The target was a WXG100 family type VII secretion target from Mycobacteriaceae.

Target sequence: MGTGSDDAYTVDLDALDSLIDHMARFTRATDTNVDNIEAFVASMPWQGATEQAHKHWQAQWRSGVEDLQDGLRKIREGAKTAHENYSSAIKANLKMWEQ

Starting minibinder sequence: MSEEEKKEKAEKKEKKKRKKKEIIEQIEDNIDDLEELIKLATKRGIKIRKGAYKLLDPLKKYLEVLKED

The predicted pose of the binder on its target:
Amino acid sequence: MGTGSDDAYTVDLDALDSLIDHMARFTRATDTNVDNIEAFVASMPWQGATEQAHKHWQAQWRSGVEDLQDGLRKIREGAKTAHENYSSAIKANLKMWEQ
Amino acid sequence: MSEEEKKEKAEKKEKKKRKKKEIIEQIEDNIDDLEELIKLATKRGIKIRKGAYKLLDPLKKYLEVLKED
């Protein structure tokens, strides 16, 4: 058990920030991978149904990335609110302990 | 067929093979990273499963297609 709630709360915020950073990096890497794969497929002598299969999967990947980006925006807004609330709670606790 | 044409043809085939292997490794790394993200978000109660699975399932399916090709 920690020495106080401040330590536990700080650890949670750091973990949340790390997850947000990881999601952002993953989204950028996925965009790059889709571009690389599209270029690779375009360099091959694919035609007809095989080319359509590749385009289908590429569209699914881009749709999934868009949904993750929407989720990331919502999580970042929540993290900003959590950071603001945490800062206020720390100041109130410090003032109480000064007594 | 000339020796230069044979060499050029073999070099093109080998370069294409190496590029495919690089793409497979990129997709495998992308899958591993996404699965770790899902675990971390689930542990924190953050809801990303819908979007994450919309990406994870197609990645795994495409990887199978590439490996069989």

All structures and effects on binding described here were computational predictions, plausible estimates that were not measured.

The first mutant combined binder edits Leu34 to Phe, Leu37 to Ile and Ala41 to Ser. With these in place, predicted binding stayed level. In the binder's first helix, Phe34 kept the contact with target Phe26 and also reached Leu68, while Ile37 lay against target His22, Met23 and Phe26 as leucine had. Ser41 only grazed the target. The starting design remained the incumbent, the best design so far and the basis for the next mutant.

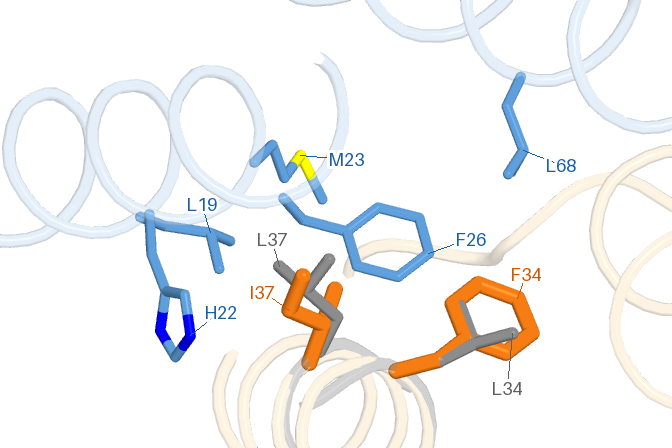
Leu37 to Ile and Leu34 to Phe near target His22, Met23, Phe26 and Leu68, with old side chains gray, new ones orange and target residues blue. Each close-up shows one of several predicted models, with close polar atoms joined by dashes; some don't hold up in repeat predictions, and the text doesn't count them.

The next edit was Ile48 to Val, in the loop between the binder's helices. The modelled hold on the target was neither tighter nor looser. Isoleucine had rested on target Met23, whereas the shorter valine found no steady partner, suggesting that this contact contributed little. The edit was dropped.

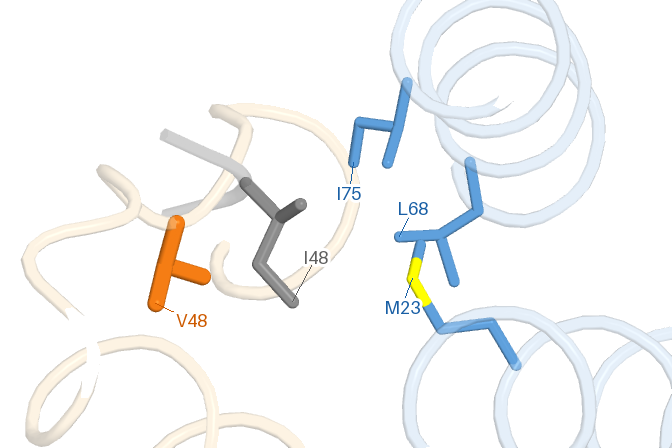
Ile48 to Val, with target Met23, Leu68 and Ile75.

With Pro58 to Gly in the binder's second helix, predicted binding was about the same as for the incumbent. Glycine gave up proline's packing against target Trp57, Gln60 and Trp61 but preserved a backbone hydrogen bond to Trp61. Binder Lys54 lost its salt bridge to target Asp67, while binder Arg49 formed bridges to Asp67 and Asp70, perhaps in compensation. The incumbent stood.

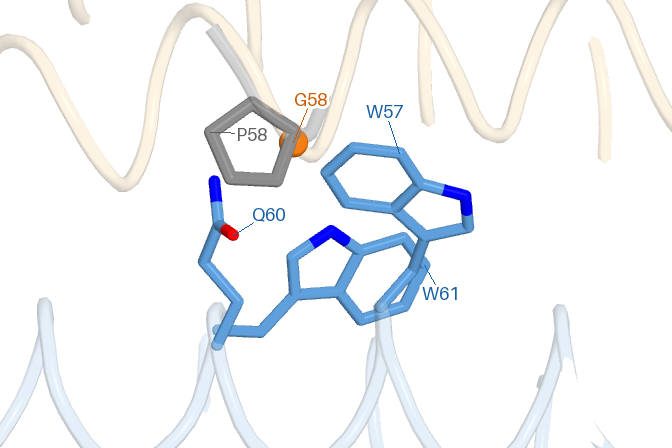
Pro58 to Gly, with target Trp57, Gln60 and Trp61.

With Ile23 to Phe, Leu55 to Phe and Lys61 to His in place, predicted binding fell. The mutant could not be placed reliably on the target and was discarded. Binder Ile23 had contacted target Ile37 and Phe40, and binder Lys61 had lain along Trp57. Binder Leu55 had nestled among target Phe26, Thr30, Trp61, Gly64 and Val65, where an aromatic ring may have fitted poorly, though no edit was isolated.

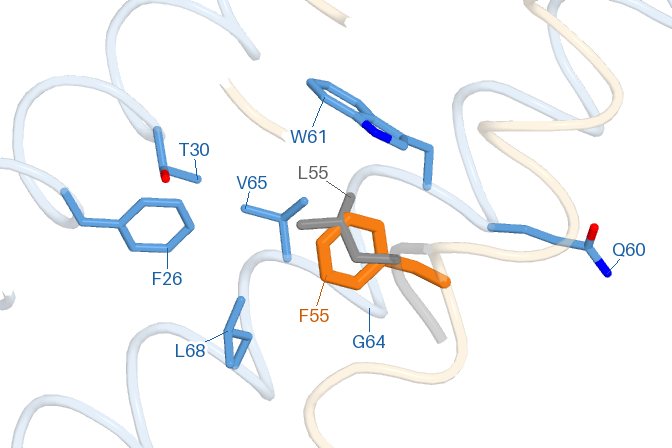
Leu55 to Phe, with target Phe26, Thr30, Trp61, Gly64 and Val65.

Another mutant carried Glu36 to Gln, Ile46 to Asn and Leu55 to Thr. Its modelled hold was looser, with no dependable pose, and it was set aside. Binder Glu36 had touched target His22, and binder Ile46 target Leu19. Placing polar side chains at 46 and 55 plausibly weakened hydrophobic packing. Both losing mutants so far had replaced Leu55, which hinted that leucine's size and shape mattered.

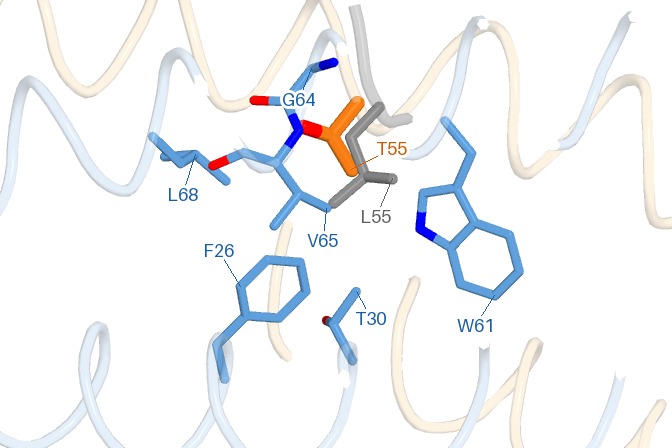
Leu55 to Thr, with target Phe26, Thr30, Trp61, Val65 and Leu68.

With Ile23 to Phe, Leu37 to Ile and Lys47 to Pro, predicted binding was stronger than for the incumbent. Binder Phe23 covered target Asn36 as well as Ile37 and Phe40, and binder Ile37 kept leucine's partners. Pro47 made no steady contact but may have stiffened the loop. Binder Asn30 also gained a hydrogen bond to target Asn33. Credit could not be divided, although Phe23 alone now seemed an unlikely cause of the earlier loss. All three edits were carried forward.

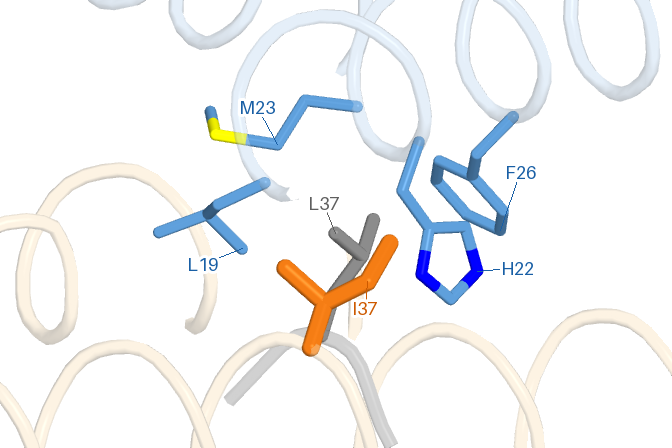
Leu37 to Ile, with target Leu19, His22, Met23 and Phe26.

With Ile46 to Leu in place, predicted binding rose. This binder loop residue moved from target Leu16 and Leu19 to Leu16 and Ile75, while binder Leu40 took up contact with Leu19. Leucine, which branches farther from the backbone, apparently let the binder cover more of this hydrophobic patch. The mutant became the incumbent.

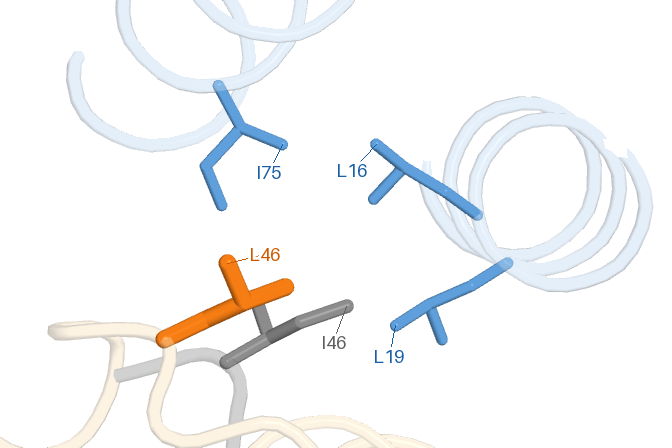
Ile46 to Leu, with target Leu16, Leu19 and Ile75.

The next edits were Asp33 to Ser, Leu34 to Ile and Lys54 to Arg. The modelled hold was far looser, and no trustworthy pose emerged. Binder Asp33 and Leu34 had both pressed on target Phe26, and binder Lys54 had formed a salt bridge with Asp67. Arginine kept the positive charge, so disturbed packing around Phe26 was a plausible but unproven cause. None was kept.

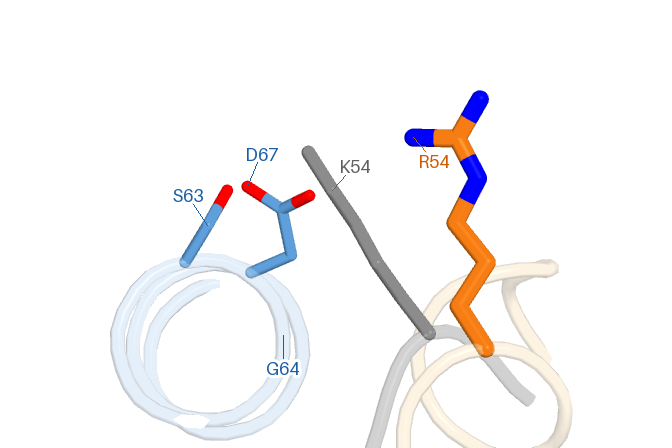
Lys54 to Arg, with target Ser63, Gly64 and Asp67.

With Tyr62 to Arg alone, predicted binding was far weaker than for the incumbent, and the binder's placement became uncertain. Binder Tyr62 had sat among target Ile37, His54, Trp57, Gln58 and Trp61, hydrogen-bonding to His54 and Gln58. Arginine can donate hydrogen bonds, but its flexible, charged chain probably could not replace a ring in this largely aromatic pocket. Tyrosine was retained.

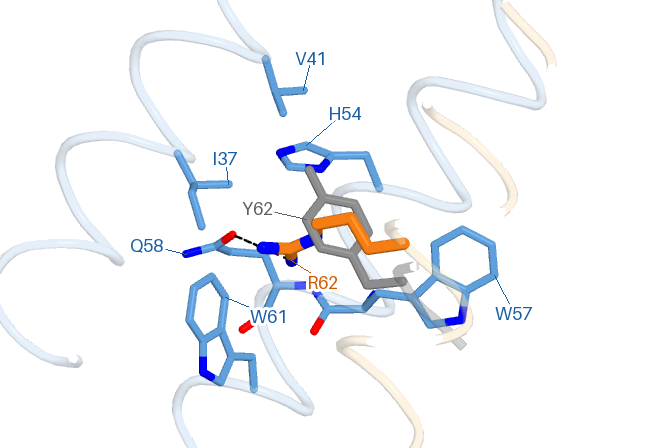
Tyr62 to Arg, with target Ile37, His54, Trp57, Gln58 and Trp61.

With Lys19 to Tyr, Ala52 to Trp and Asp69 to Thr in place, predicted binding fell sharply, leaving no credible pose. Binder Lys19 had lain on target Phe40, and binder Asp69 had hydrogen-bonded to His54. Binder Ala52 had only brushed target Leu68, but tryptophan may have needed more room than was available. The cause remained unresolved, and the mutant was rejected.

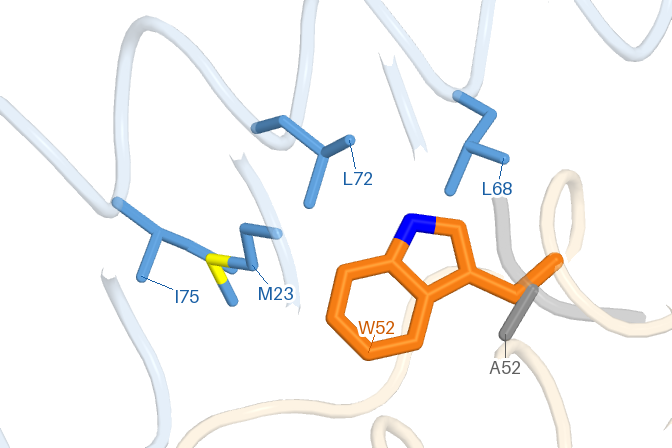
Ala52 to Trp, with target Met23, Leu68, Leu72 and Ile75.

A further mutant combined Arg44 to Ile, Pro58 to Phe and Lys61 to Phe. Its modelled hold was much looser. Binder Ile44 still touched target Leu16 but lacked arginine's contact with Ala15 and hydrogen bond to the Asp12 backbone. Both new phenylalanines met target Trp57, while binder Lys16 and Lys19 lost contact with Phe40. The added bulk may have shifted the binder, or the lost hydrogen bond may have mattered. The incumbent stood.

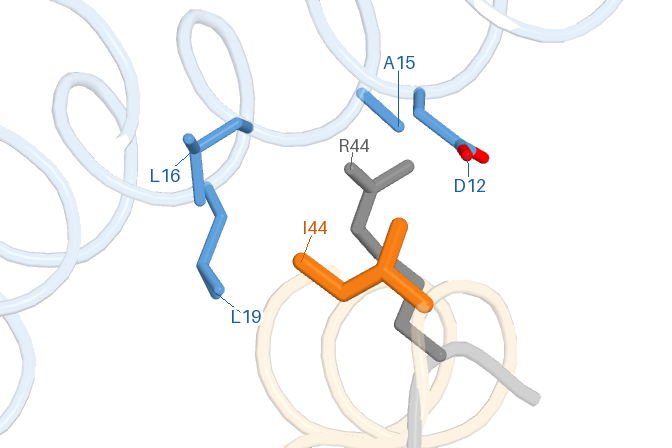
Arg44 to Ile, with target Asp12, Ala15, Leu16 and Leu19.

With Asn30 to Glu, predicted binding was stronger than for the incumbent. Midway along the binder's first helix, glutamate preserved the hydrogen bonds to target Thr30 and Asn33 and extended its packing from Phe26 and Thr30 to Asn33. Its greater reach and stronger helix preference may both have helped. The edit was adopted.

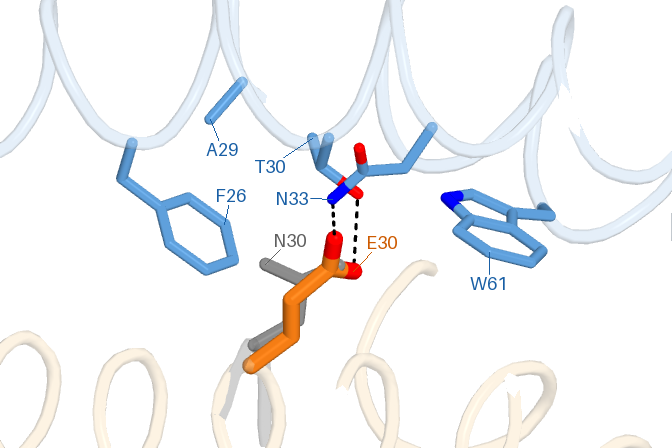
Asn30 to Glu, with target Phe26, Thr30 and Asn33.

With Ala41 to Lys in place, predicted binding fell steeply. Binder Ala41 had merely grazed target Leu19, and lysine made no steady contact. Elsewhere contacts shifted, with binder Gln26 leaving target Asn33 and binder Ile27 trading Trp61 for Ile37. Since the small serine had been tolerated in the first mutant, a long, charged chain here probably disturbed the binder's seating. Alanine stayed.

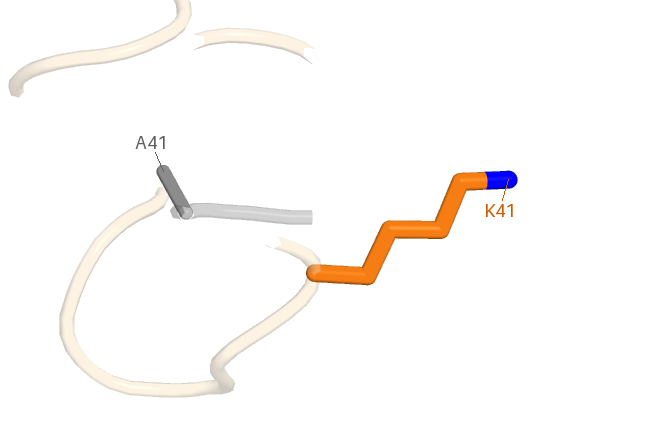
Ala41 to Lys, with the old binder laid onto the new pose and no target residue close enough to draw.

The next edits were Lys16 to Arg, Arg49 to Glu and Pro58 to Ala. The modelled hold was tighter. Binder residue 16 went from resting on target Phe40 to skimming it, and residue 49 had no steady partner before or after. Ala58 kept proline's contacts with target Gln60 and Trp61. The contacts did not explain the gain, though alanine might have made a more regular helix. All three edits entered the incumbent.

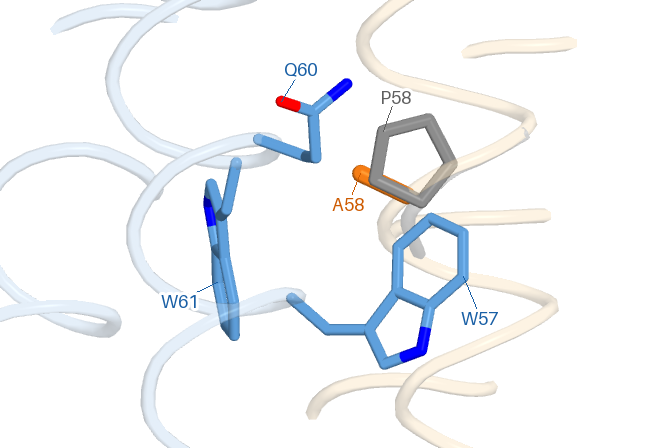
Pro58 to Ala, with target Trp57, Gln60 and Trp61.

With Leu59 to Lys, predicted binding was about the same as for the incumbent. Binder Lys59 lay against target Trp61 as leucine had and added a hydrogen bond to Thr30, whose benefit may have been offset by the cost of partly burying a charge. The edit was not kept.

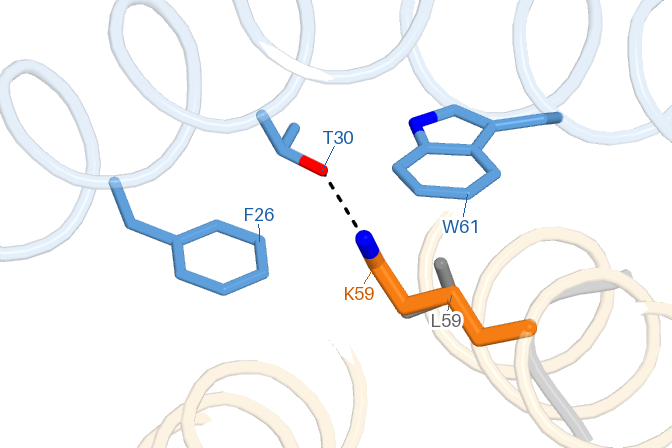
Leu59 to Lys, with target Phe26, Thr30 and Trp61.

With Glu30 to Tyr, Leu34 to Asn and Ile48 to Val in place, predicted binding fell markedly, and no reliable pose was found. Binder Ile48 had by then been touching target Ile75, but valine had been harmless earlier. Suspicion therefore fell more on replacing binder Glu30, with its hydrogen bonds, and on setting a polar residue 34 against target Phe26. The incumbent was unchanged.

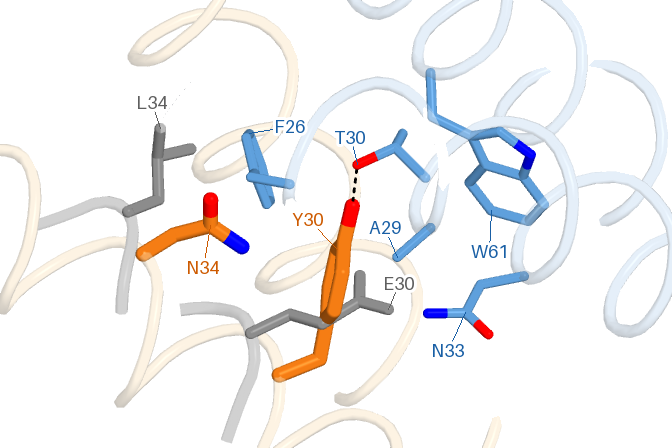
Glu30 to Tyr and Leu34 to Asn, with target Phe26, Thr30, Asn33 and Trp61.

The best design overall carried Lys16 to Arg, Ile23 to Phe, Asn30 to Glu, Leu37 to Ile, Ile46 to Leu, Lys47 to Pro, Arg49 to Glu and Pro58 to Ala. It was predicted to bind far better than the starting design, through a confidently modelled interface.

Final sequence: MSEEEKKEKAEKKEKRKRKKKEFIEQIEDEIDDLEEIIKLATKRGLPIEKGAYKLLDALKKYLEVLKED

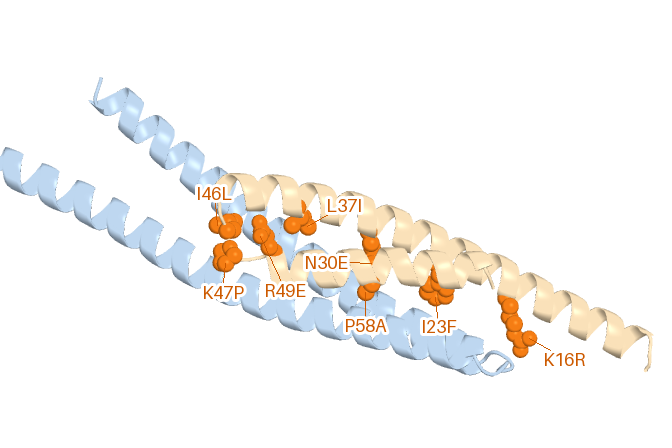
The whole final complex, with the target pale blue, the binder pale orange and side chains that differ from the start as orange spheres.

The predictions favored a binder that covered the target's hydrophobic helical surface and supplied well-placed hydrogen bonds. Single edits gave the clearest support to binder Tyr62 in the pocket around target His54, Trp57 and Trp61, binder Glu30 beside target Thr30 and Asn33, and binder Leu46 against target Leu16 and Ile75. Combined edits more tentatively favored binder Leu55 between target Phe26 and Trp61, Phe23 over target Ile37 and Phe40, hydrophobic residues at 34 and 37 against target Phe26, and Arg44 near target Asp12. Binder positions 41 and 58 appeared to suit small side chains. The models argued against arginine at 62 and lysine at 41 and, less certainly, against bulky rings at 52, 55 and 58 or polar replacements at 34, 46 and 55.